Interviewer: The target is a DUF35 domain-containing protein from Alphaproteobacteria: MTASPDRPGPPPTGPDQQFQAHVADGRLWLQTCQDCGSAIFMPRILCPHCHSLSLQWAPASGLGTVYTRSVLHRRPKPGDDRPTEHAIILVDLDEGPRIMSRLPDTPAADIRIGMRVRARIAGEDGARVVLFDPEESKT

The starting binder is a nanobody: QLQLVESGGGLVQAGGSLRLSCTASGSANAMGWFRQGPGKEREFVAYILVSSGTTYYADSVKGRFTISRDNAKNTLYLQMNSLKSEDTAVYYCAAALKGRKFRTGVWGKGTRVTVSS

In silico complex, binder last:
Amino acid sequence: MTASPDRPGPPPTGPDQQFQAHVADGRLWLQTCQDCGSAIFMPRILCPHCHSLSLQWAPASGLGTVYTRSVLHRRPKPGDDRPTEHAIILVDLDEGPRIMSRLPDTPAADIRIGMRVRARIAGEDGARVVLFDPEESKT
Amino acid sequence: QLQLVESGGGLVQAGGSLRLSCTASGSANAMGWFRQGPGKEREFVAYILVSSGTTYYADSVKGRFTISRDNAKNTLYLQMNSLKSEDTAVYYCAAALKGRKFRTGVWGKGTRVTVSS
């Protein structure tokens, strides 16, 4: 089924679809409110802080700081060799939003509060997610 | 006790240029410019992240205005080119602390820019 070519402009996409389209280039993108300057991670139609309809997408720095971590443990069962630890983190992006994510390639024991991290886009079209790695500043 | 002092406002002809400065007495995580035109609500103009130098612009000024910062002087700049009468406003410097928004941050007293046709 194809859309009619005679229609003025394509119908507007929703904010979740807009996010997926932007992050397809591998960078984190955030909405910025044109009235109050707030950065917004969860895609919105309205600014949650000042109710402006004027939100604009821009590439984000990708940088943040681990605010907290939680390590979830499961009891191993016989014959089950899956990992028994999973770390959930909250990251404060330098732009302001606090987001829940993971450092999938970093052992839970190596994750520290205050650790600098960099965003990485993972997953496939329509289902891309934001994950984090340690920031590579110095050896 | 962070304080922000703007300077550089004035009267300028449409199509002209002007550079605003904002000197900060201390550290912030982000610094930016906002403006309030006659009879209008205050609106976002631009901001810069101190840690990375990443910049953000309102759509209305993109391509005409450039925000920058001199770390050594702790001074924020706004270079305004191709000025239009719609740019007439009081321009405010603002600073956001980590985990805070500009609205609840620190603000300067403003500097007036008038663009005449």

With each chain numbered sequentially, not by an antibody scheme, where do they meet?

Designer: Binder F34 and F44 lie against the target's T32 to G37 stretch. Binder L49, S51 and Y56 meet the acidic loop carrying target D94 and E95, and binder R103 reaches target H49. All structures and binding outcomes here are computed predictions, not measurements.

Interviewer: The start is our first reference. If binder substitution R103H were the only difference, would predicted binding stay the same?

Designer: No, it is expected to fall sharply. R103 hydrogen-bonds to the backbone of target H49, while the histidine design has no reliable pose. Histidine may be too short for that bond, though this alone need not explain the drop.

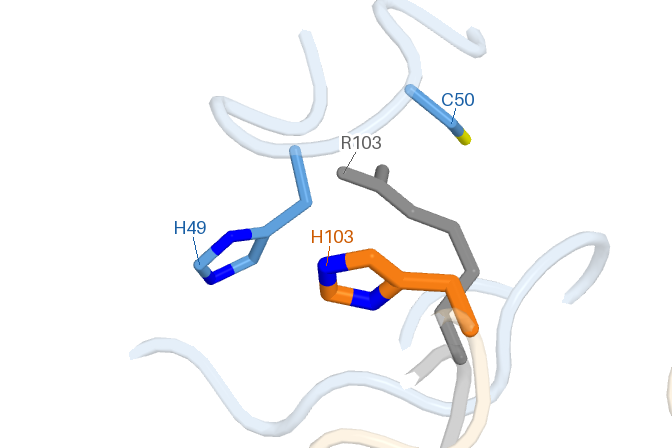
R103H near target H49 and C50, with the old side chain gray, the new one orange and target residues blue. Each close-up shows one of several predicted models, with close polar atoms joined by dashes; some don't hold up in repeat predictions, and the text doesn't count them.

Interviewer: Is L49S favourable or unfavourable?

Designer: Strongly unfavourable, as modelled. Binder L49 rests against target D94 and E95, and with serine the binder's placement becomes uncertain. Even acidic residues have carbon atoms to pack against, and serine probably covers too few.

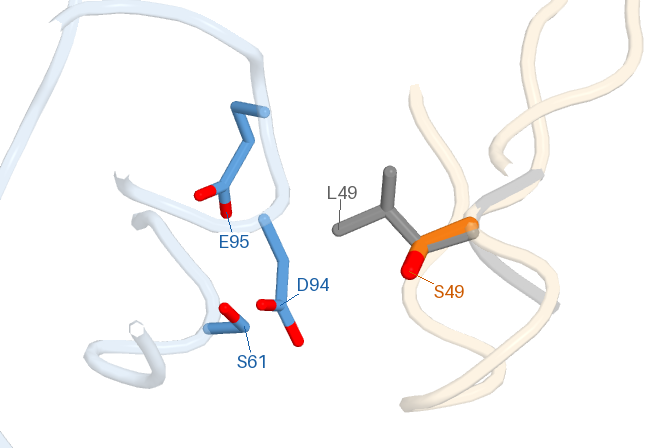
L49S laid onto the earlier design's pose, with target S61, D94 and E95.

Interviewer: Would a K101T design beat the reference?

Designer: Most likely, yes, by a wide margin. Binder K101 only grazes target H49, whereas threonine packs against it. A short, branched side chain may settle there more readily than flexible lysine. This design becomes the reference.

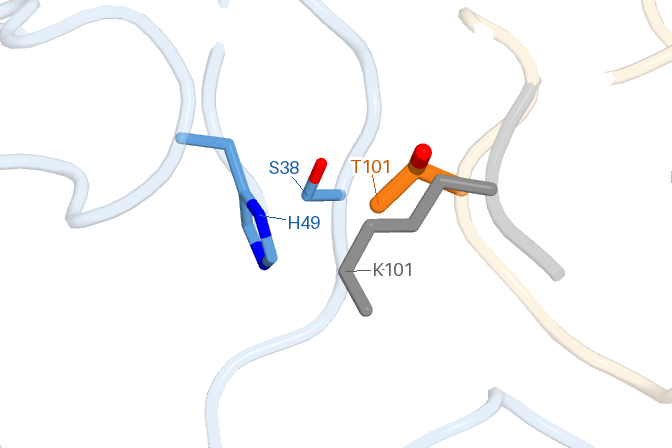
K101T with target S38 and H49.

Interviewer: If L49I were the only change from that reference, would modelled binding hold steady?

Designer: No, predicted binding drops steeply. Leucine's packing on target D94 and E95 gives way to an uncertain pose. Isoleucine is the same size but branches nearer the backbone, so shape seems to matter.

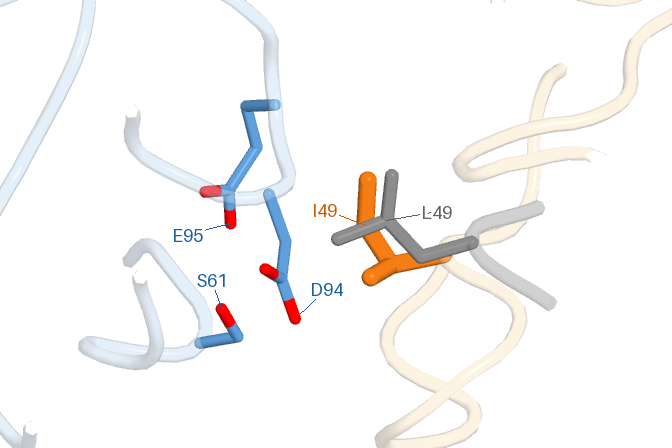
L49I with target S61, D94 and E95.

Interviewer: Does G99A help or hurt?

Designer: It is predicted to hurt badly. Binder G99 brushes target G96, and alanine keeps no stable contact. So slight a contact hardly explains the loss; perhaps the binder loop needs glycine's backbone freedom.

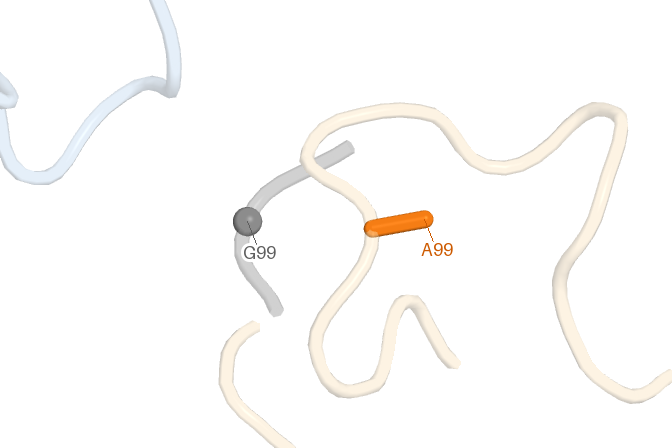
G99A, with the old binder laid onto the new pose and no target residue close enough to draw.

Interviewer: If G99T were built, would it outdo the reference?

Designer: Probably not; it would fall far short. Threonine also loses the light touch on target G96, although binder R100 now packs there. That again suggests the loop depends on glycine's flexibility or small size.

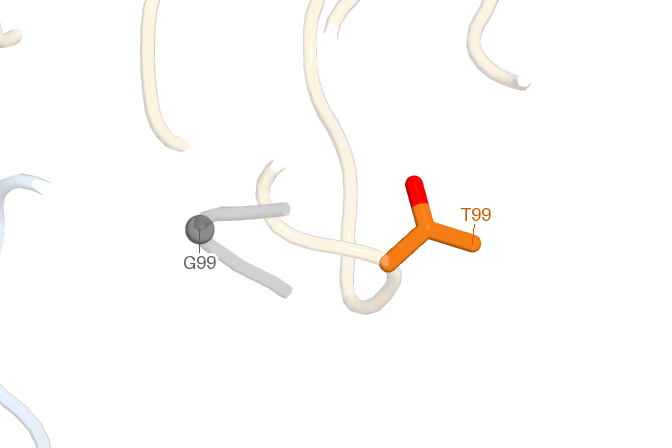
G99T, with the old binder laid onto the new pose and no target residue near enough to show.

Interviewer: Would T54L alone leave predicted binding unchanged?

Designer: No, it is expected to decrease. Binder T54 sits against target S61. Leucine reaches target A60 as well, and binder Y56 gains a hydrogen bond to the backbone of target P59. These added contacts don't explain the decline.

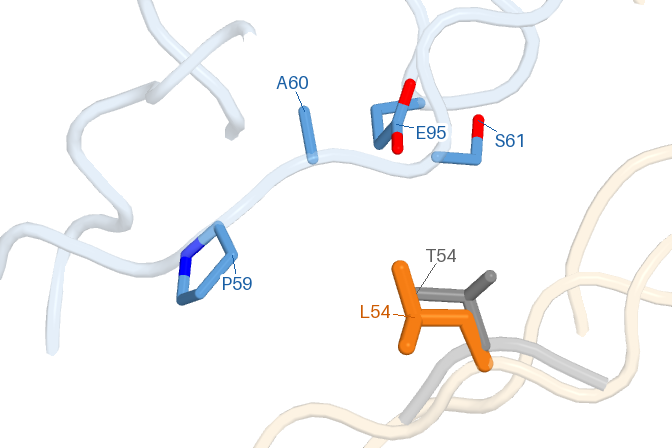
T54L with target P59, A60, S61 and E95.

Interviewer: Is L49H favourable or unfavourable?

Designer: Very unfavourable in the prediction. Where leucine lies against target D94 and E95, the histidine design finds no dependable pose. A flat, polar ring is presumably a poor substitute for leucine's hydrocarbon branch.

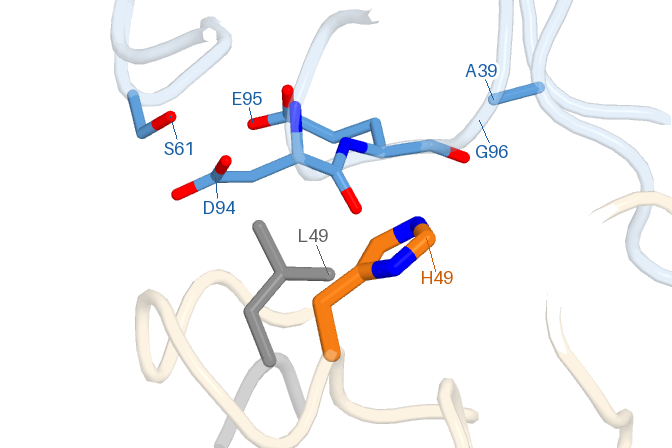
L49H with target A39, S61, D94, E95 and G96.

Interviewer: Would a T54S design be predicted to beat the reference?

Designer: Probably not; it would fall short. Threonine's packing on target S61 dwindles to a glancing contact. Serine keeps the hydroxyl but lacks the methyl group, and with leucine also behind, threonine's compact branch seems the better fit.

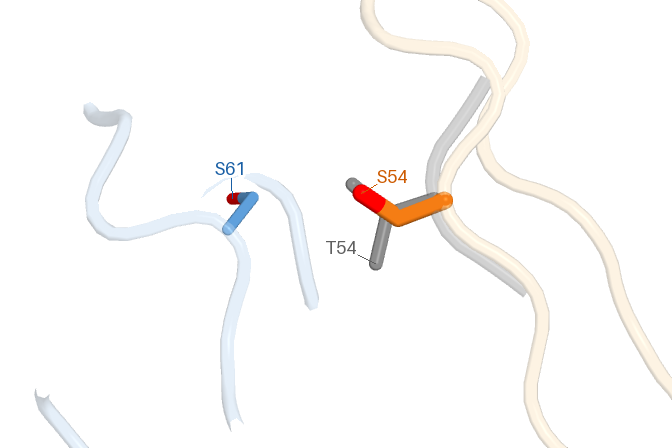
T54S with target S61.

Interviewer: With L49N as the only difference, would computed binding be the same?

Designer: No, a large decrease is predicted. Leucine's fit against target D94 and E95 again gives way to an unreliable pose. Asparagine branches like leucine but is polar, which suggests that nonpolar character matters too.

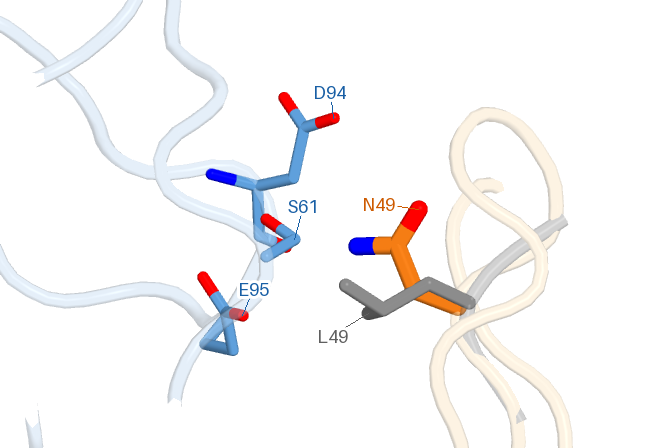
L49N laid onto the earlier design's pose, with target S61, D94 and E95.

Interviewer: Is Y56W good or bad for predicted binding?

Designer: Very bad, as computed. Binder Y56 packs against target A58 and E95 and hydrogen-bonds to E95, while the tryptophan design cannot be placed with confidence. The missing hydroxyl, the larger ring or both could be responsible.

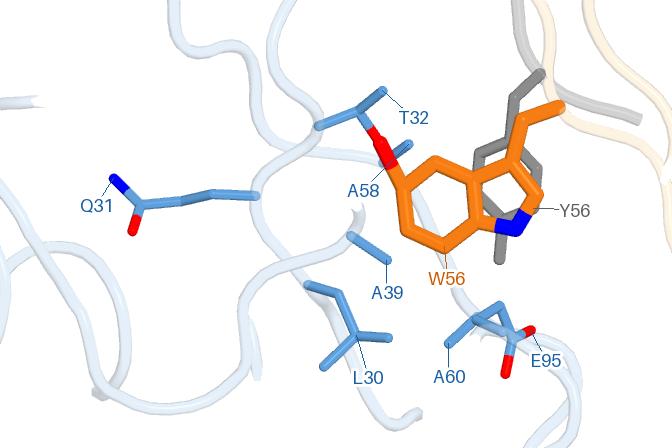
Y56W with target L30, Q31, T32, A39, A58, A60 and E95.

Interviewer: Assuming A96R were built, would it beat the reference?

Designer: Most likely, yes. Binder A96 makes no lasting target contact, but arginine reaches the backbone of target D94 with a hydrogen bond. Its positive charge may also suit that acidic loop. The reference now carries K101T and A96R.

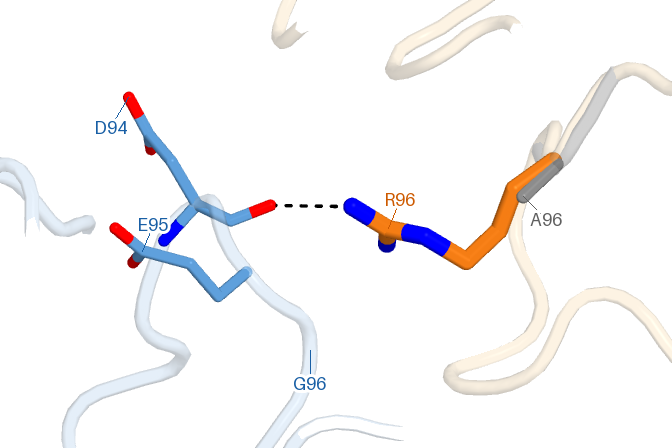
A96R with target D94, E95 and G96.

Interviewer: If L49I were made in this reference, would modelled binding remain the same?

Designer: No, it is predicted to decrease, though less severely than before. This time isoleucine packs against target D94 and E95 as leucine does, and binder R96 adds a hydrogen bond to the backbone of target E95. Arginine may steady the pose enough to cushion a poorer shape.

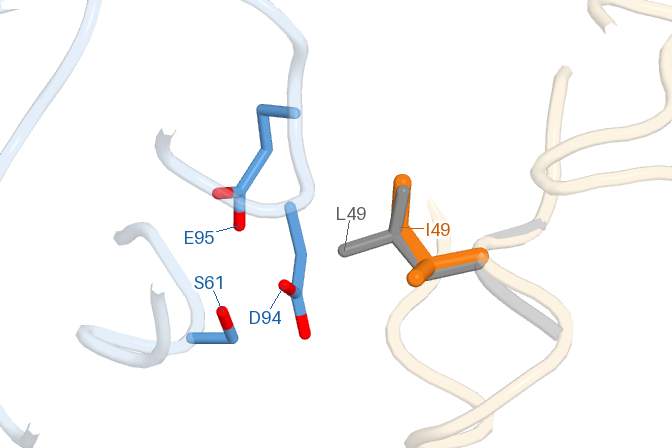
L49I with target S61, D94 and E95.

Interviewer: Is R103L favourable or unfavourable?

Designer: Neither; it looks neutral in the prediction, so R103 stays. Here arginine lies against target C36 and hydrogen-bonds to the backbone of target H49, while leucine packs against both. The bond therefore seems dispensable when packing replaces it. Histidine may have fitted poorly, but it was assessed before K101T and A96R, so the comparison is indirect.

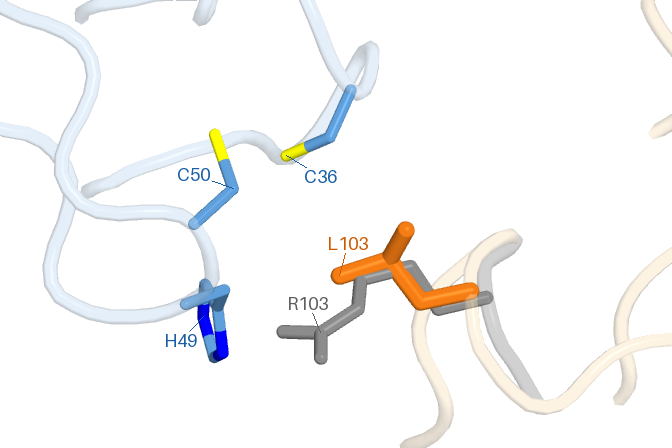
R103L with target C36, H49 and C50.

Interviewer: Would an S51L design come out ahead?

Designer: Probably not; they'd be about even, and S51 stays. Serine's hydrogen bond to target D94 is exchanged for a faint contact with target R116, suggesting that this bond is not essential.

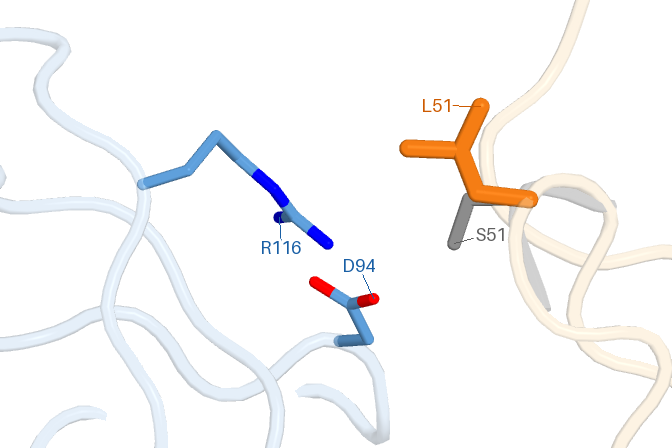
S51L with target D94 and R116.

Interviewer: Which design ranks best overall?

Designer: The one with K101T and A96R, which has a confidently modelled interface and far better predicted binding than the start: QLQLVESGGGLVQAGGSLRLSCTASGSANAMGWFRQGPGKEREFVAYILVSSGTTYYADSVKGRFTISRDNAKNTLYLQMNSLKSEDTAVYYCAARLKGRTFRTGVWGKGTRVTVSS

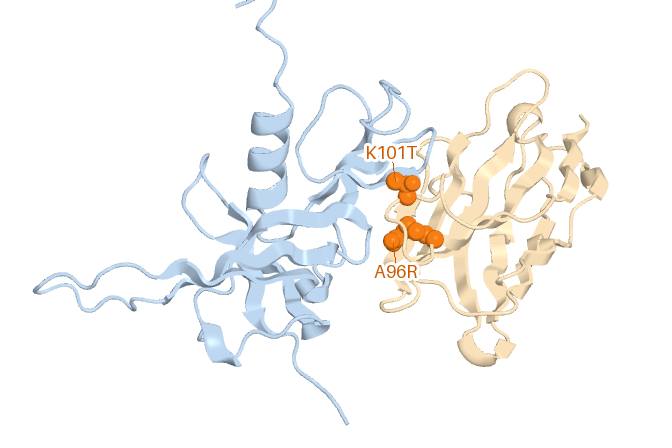
The final complex, with the target pale blue, the binder pale orange and the K101T and A96R side chains as orange spheres.

Interviewer: What does this target want from a binder?

Designer: Around target D94 and E95, the predictions favor binder leucine at 49 for nonpolar packing, tyrosine at 56 for packing and a hydrogen bond, and arginine at 96 to reach the backbone. They favor compact threonines at binder 101, against target H49, and at 54, against target S61, with glycine kept at 99. Binder F34, F44 and D59 also contact the target's T32 to G37 stretch, though no substitution probes them.

Leucine appears tolerated at binder 51 or 103. The predictions argue against polar residues or isoleucine at 49, tryptophan at 56, alanine or threonine at 99, leucine or serine at 54 and, at least in the starting design, histidine at 103.